User: The target is Transcription regulator AsnC/Lrp ligand binding domain-containing protein.

Target sequence: MVDAVVLLCVFPGKEHPVKDEISRIEQVKSCRVTFGEYDLVAEVQTEKIKELGTLMTKKIRAIEGITKSVTLIISESLENNNPA

Starting minibinder: SNLPRKEVFAVGKNIYFIDGDDTFVFPMKKQTPRSKRLAREFARENFADVPGIDARVEELFREAAAQ

The predicted pose of the binder on its target:
């Protein structure tokens, strides 16, 4: 499992619609509105790192209104994949 | 183009992969076989069009370790 935090900037007025769309994505564990330089923060989890790249380029970037993303790989994701 | 579309570099103990308006940050404070493998896999899947990306990633591991 790979855990990451995704920080997003959106066009003004798009915070709610984008939050709703992101929250529907299976790999997204949570999405919240923030203050400051970024408008939204989402917690995401994928089985493999390849899937994280695909999630960002195919699902997240397809959402209208997103202008910028920063994906922070969580250091605790250095654990082995679930052995079961 | 005057501006690179994709950039890969190290700052402190982190490796940054930038693709236009998208940034991916790999923490390399604890460089393990797994953490290096994940960064290599990500680079090959998403930054294959960067010339010399494999060698560049290995260089960045050394740069981050030297911090």
């Amino acid at each position: 499992m790979v855990d990451a935090v995704v920080l997003l900037c959106v066009f003004p007025g798009k915070e709610h619609p984008v939050k709703d769309e992101i929250s529907r994505i299976e790999q997204v564990k949570s999405c919240r509105v923030t203050f400051g330089e970024y408008d939204l923060v989402a917690e995401v989890q994928t089985e493999k790192i390849k899937e994280l790249g695909t999630l960002m380029t195919k699902k997240i970037r397809a959402i209208e209104g997103i202008t910028k993303s920063v994906t922070l790989i969580i250091s605790e994701s250095l654990e082995n994949n679930n052995p079961a | 183009s005057n501006l690179p579309r994709k950039e890969v570099f190290a700052v402190g103990k982190n490796i940054y992969f930038i693709d236009g308006d998208d940034t991916f940050v790999f923490p390399m404070k604890k460089q393990t076989p797994r953490s290096k493998r994940l960064a290599r896999e990500f680079a090959r899947e998403n930054f294959a069009d960067v010339p010399g990306i494999d060698a560049r990633v290995e260089e960045l591991f050394r740069e981050a370790a030297a911090q």

Expert: All structures and binding effects described here are computed rather than measured.

User: What does F26M/E41A do to the binder?

Expert: Predicted binding is far weaker, and the mutant cannot be placed reliably. In the starting design, our reference, strand residue F26 rests against target I49 and I73, and helix residue E41 also meets I49. Flexible methionine may fill this hydrophobic patch less well, though either mutation could be responsible.

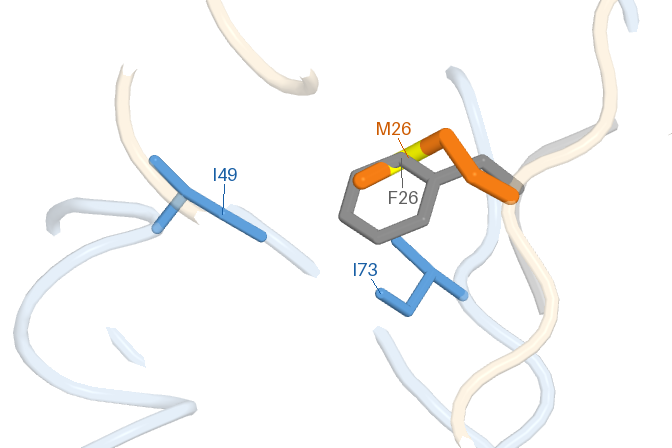
F26M is shown beside target I49 and I73, with the old side chain gray, the new one orange and target residues blue. The close-ups each come from a single predicted structure, whose polar contacts are dashed; some don't hold up in repeat predictions, and the text doesn't count them.

User: And D21G/A39V?

Expert: This mutant ranks better and becomes the reference. Loop residue G21 keeps the backbone hydrogen bond to target S69, while helix position 39 has no lasting target contact before or after. Binder R34 trades its hydrogen bond to the backbone of target M1 for one to N80, and reaches N81. Glycine may ease the turn, but neither mutation is tested alone.

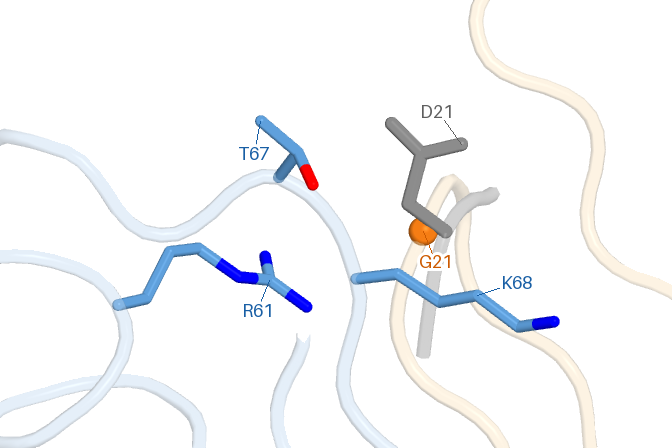
D21G is shown with target R61, T67 and K68.

User: What about E45R?

Expert: The modelled interface deteriorates sharply, leaving no dependable binding mode. Binder E45 lies against target K50, so arginine probably replaces a favorable charge pairing with repulsion.

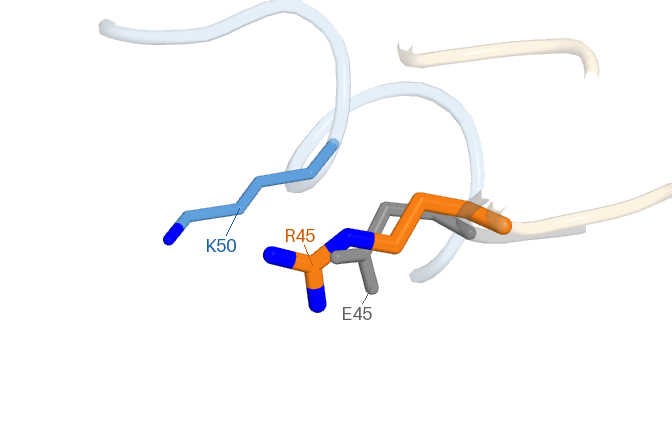
E45R is shown with target K50.

User: How does F24S/V25Y fare?

Expert: It ranks far worse, with its placement uncertain. Binder F24 covers target M56 and T71, while V25 touches L72 and pairs its backbone with T71 and I73. Serine gives up hydrophobic surface, and tyrosine may crowd the paired strands.

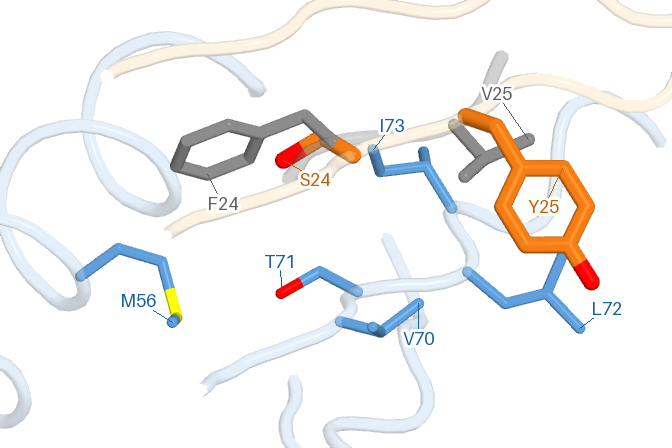
F24S/V25Y is shown with target M56, V70, T71, L72 and I73.

User: What happens with F26K/S35N?

Expert: This is expected to be a much weaker binder, without a trustworthy pose. In the reference, F26 contacts target I49, I73 and L78, a nonpolar setting that probably suits lysine poorly. Binder S35 sits against L78 too, with a backbone hydrogen bond, and asparagine may be too large there.

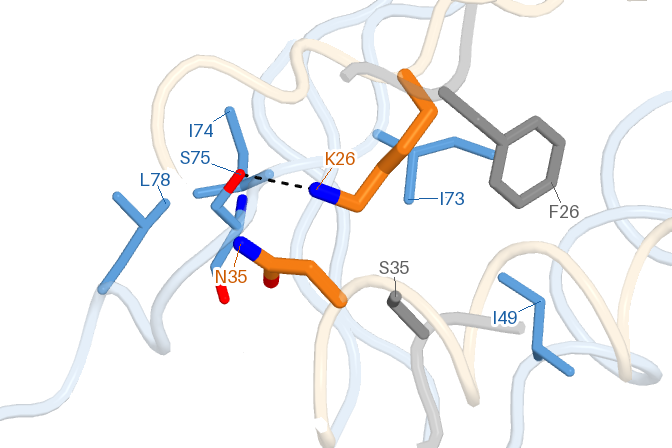
F26K/S35N is shown with target I49, I73, S75 and L78.

User: And L38R/E41D?

Expert: Predicted binding weakens greatly, and no convincing complex emerges. Binder L38 lies between target I49 and L78, whereas E41 only grazes I49. A charge between those hydrophobic residues is the likelier problem, although the mutations are not separated.

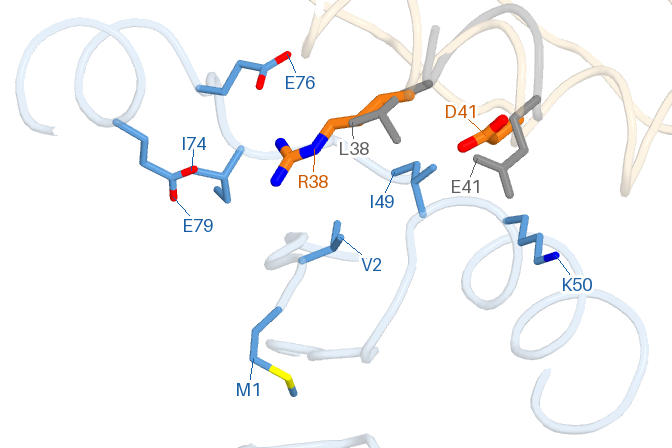
L38R/E41D is shown with target residues including V2, I49, K50 and I74.

User: What does F24W do?

Expert: It ranks far worse. W24 retains target M56 and T71 and adds T57, while binder F26 loses target L78. The larger ring may shift its neighbors, but these contacts hardly explain so large a drop.

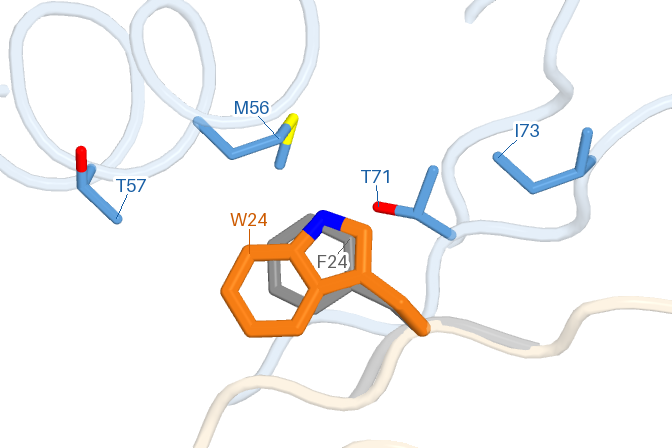
F24W is shown with target M56, T57, T71 and I73.

User: How about I18T/Q31L?

Expert: The mutant is expected to bind much more weakly. Neither binder position, in a strand and a loop respectively, holds a stable target contact before or after. The contacts offer no explanation, though an effect on the binder's own fold is possible.

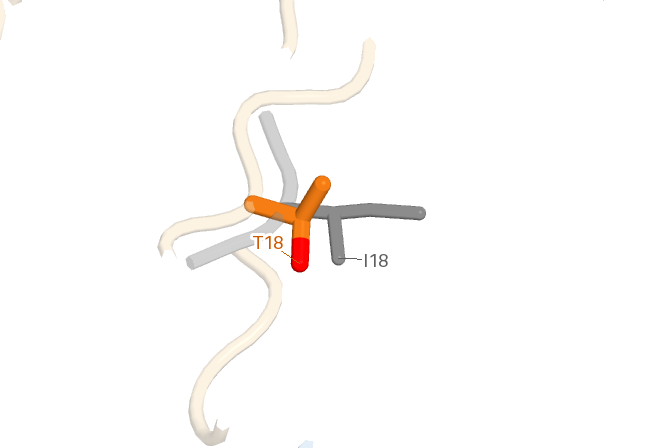
I18T is shown, with no target residue close enough to be drawn.

User: What about F24D/E41R?

Expert: The modelled interface deteriorates severely, and the binder's position becomes unclear. Aspartate puts a charge where the ring covered target M56 and T71, which is probably costly. The charge reversal at binder position 41, on the fringe of target I49, may contribute.

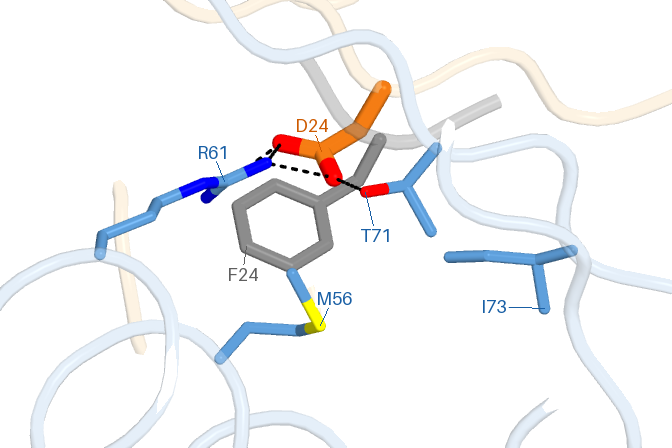
F24D is shown with target M56, R61, T71 and I73.

User: And V25T?

Expert: Predicted binding is far weaker, with no reliable pose. Threonine has nearly valine's shape but replaces a methyl with a hydroxyl, suggesting that the spot beside target L72 needs a nonpolar side chain.

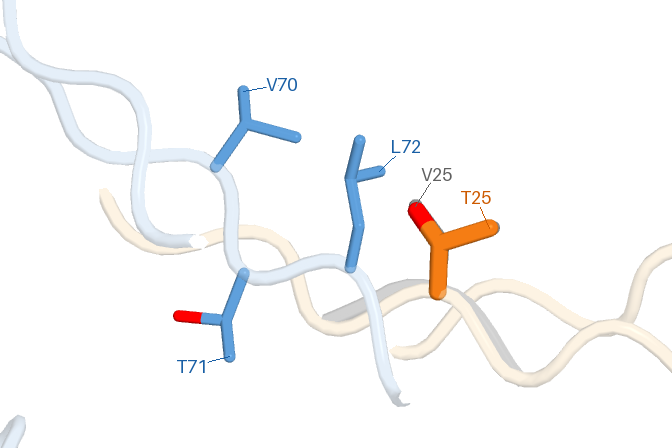
V25T is shown with target V70, T71 and L72.

User: How does V25A/K30G do?

Expert: It ranks much worse. A25 preserves the backbone bonds to target T71 and I73 and still touches L72, but the binder loop loses target E79 with K30G. Binder F26 and P27 lose target L78, R34 switches from N80 back to M1, and binder D19 gains a hydrogen bond to target R61. A smaller side chain or a floppier loop could loosen the fit.

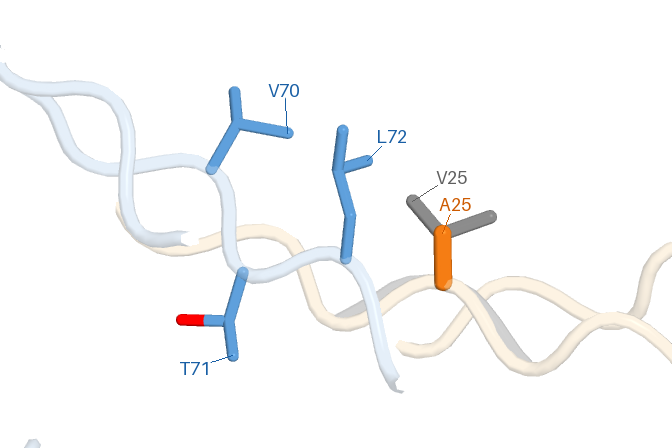
V25A is shown with target V70, T71 and L72.

User: What about F26Y/E45D?

Expert: A much weaker binder is expected, and its placement is doubtful. Tyrosine brings a hydroxyl toward target I49, I73 and L78, while aspartate keeps the charge but may fall short of target K50. Either could account for the loss.

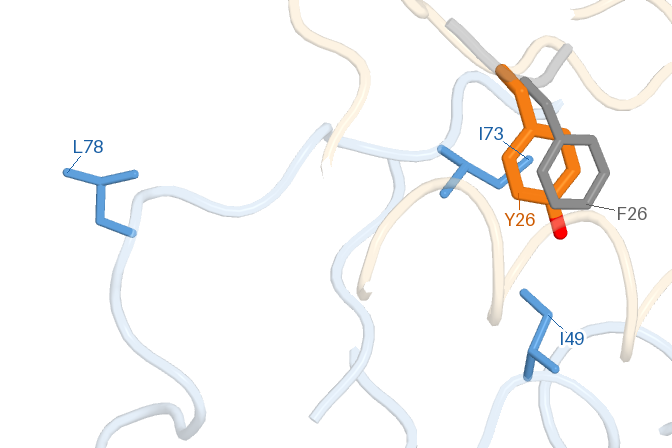
F26Y is shown with target I49, I73 and L78.

User: And D19I/S35A?

Expert: The modelled interface improves, making this the reference. Strand residue 19 gives up a salt bridge to target R61 and just brushes T57 and R61. A35 keeps serine's contacts with target L78. Binder F24 gains target T57 and R34 gains E79, while the F26 contact with target L78, the K30 contact with E79 and the R34 bond to N80 disappear. Alanine may suit the helix and its leucine neighbor, but the contacts do not settle which mutation helps.

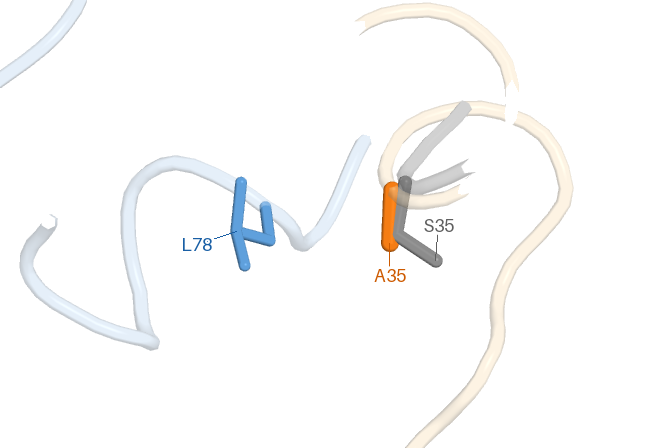
S35A is shown with target L78.

User: What does N46F do?

Expert: Predicted binding is stronger, and this mutant is now the reference. N46, in the binder's helix, has no persistent target contact, whereas F46 lies against target K50, G53 and T54. Glycine's lack of a side chain probably leaves room for the ring to settle onto that helix.

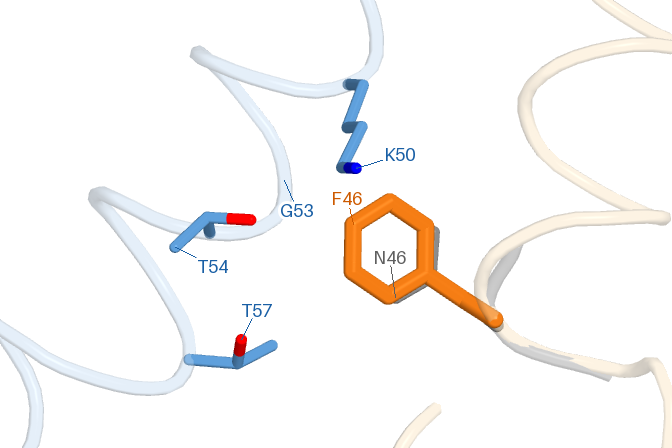
N46F is shown with target K50, G53, T54 and T57.

User: How about D22E/F24L?

Expert: It ranks about the same, so the reference stays. E22 keeps the hydrogen bond to target S69 and touches M56, but loses the R61 salt bridge. L24 retains target M56 and T71, exchanging G53 and T57 for I73. Binder P4 gains target R61 and F42 gains G53, while L38 loses L78. Leucine appears to be an adequate hydrophobic substitute, at least alongside E22.

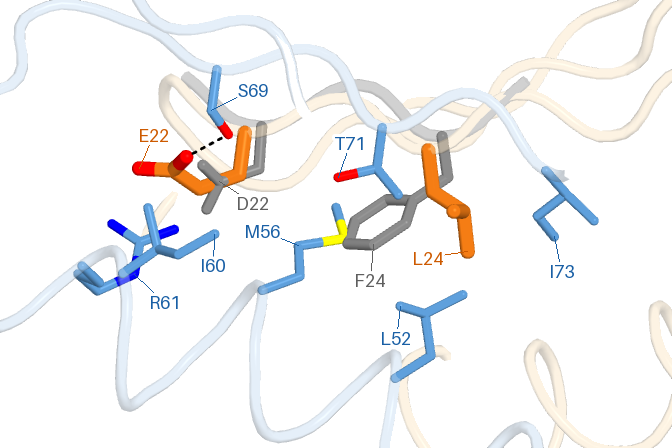
D22E/F24L is shown with target M56, R61, S69, T71 and I73.

User: And F24K/E45P?

Expert: Predicted binding falls steeply, with no credible pose. Lysine brings charge to the patch formed by target G53, M56, T57 and T71. Proline removes the salt bridge binder E45 now makes with target K50, and may distort the helix.

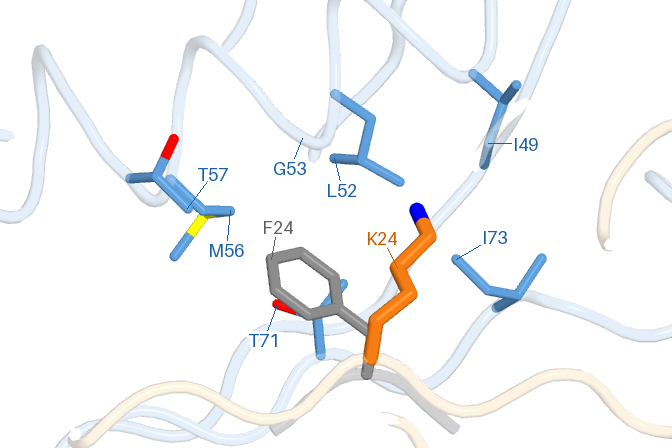
F24K, laid onto the reference's pose, is shown with target G53, M56, T57, T71 and I73.

User: Which design is best overall, and what does this target want?

Expert: The best carries D19I/D21G/S35A/A39V/N46F. It ranks far better than the start, with a confidently predicted interface.

Its sequence is: SNLPRKEVFAVGKNIYFIIGGDTFVFPMKKQTPRAKRLVREFAREFFADVPGIDARVEELFREAAAQ

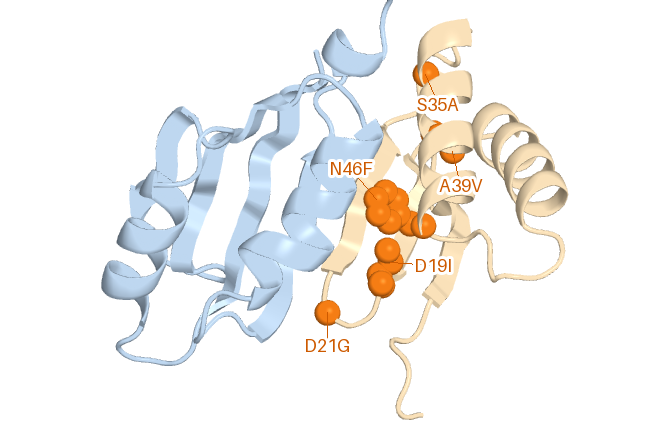
The final complex is shown with the target pale blue, the binder pale orange and the side chains that differ from the start as orange spheres.

The predictions favor a binder strand whose backbone, through G21, T23 and V25, pairs with target S69, T71 and I73. Along it, they favor phenylalanine or perhaps leucine at 24 over target M56, valine at 25 beside target L72, and phenylalanine at 26 against target I49 and I73.

On the binder's helix, they favor a small residue at 35 and R34 next to target L78, hydrophobic L38 and F42 against target I49, glutamate at 45 for target K50, and phenylalanine at 46 over target G53 and T54. Salt bridges to target R61 appear more negotiable.

The clearest things to avoid are tryptophan at binder position 24, threonine at 25 and arginine at 45. Polar or charged replacements at 24, 26 and 38 also rank poorly, though always alongside another mutation.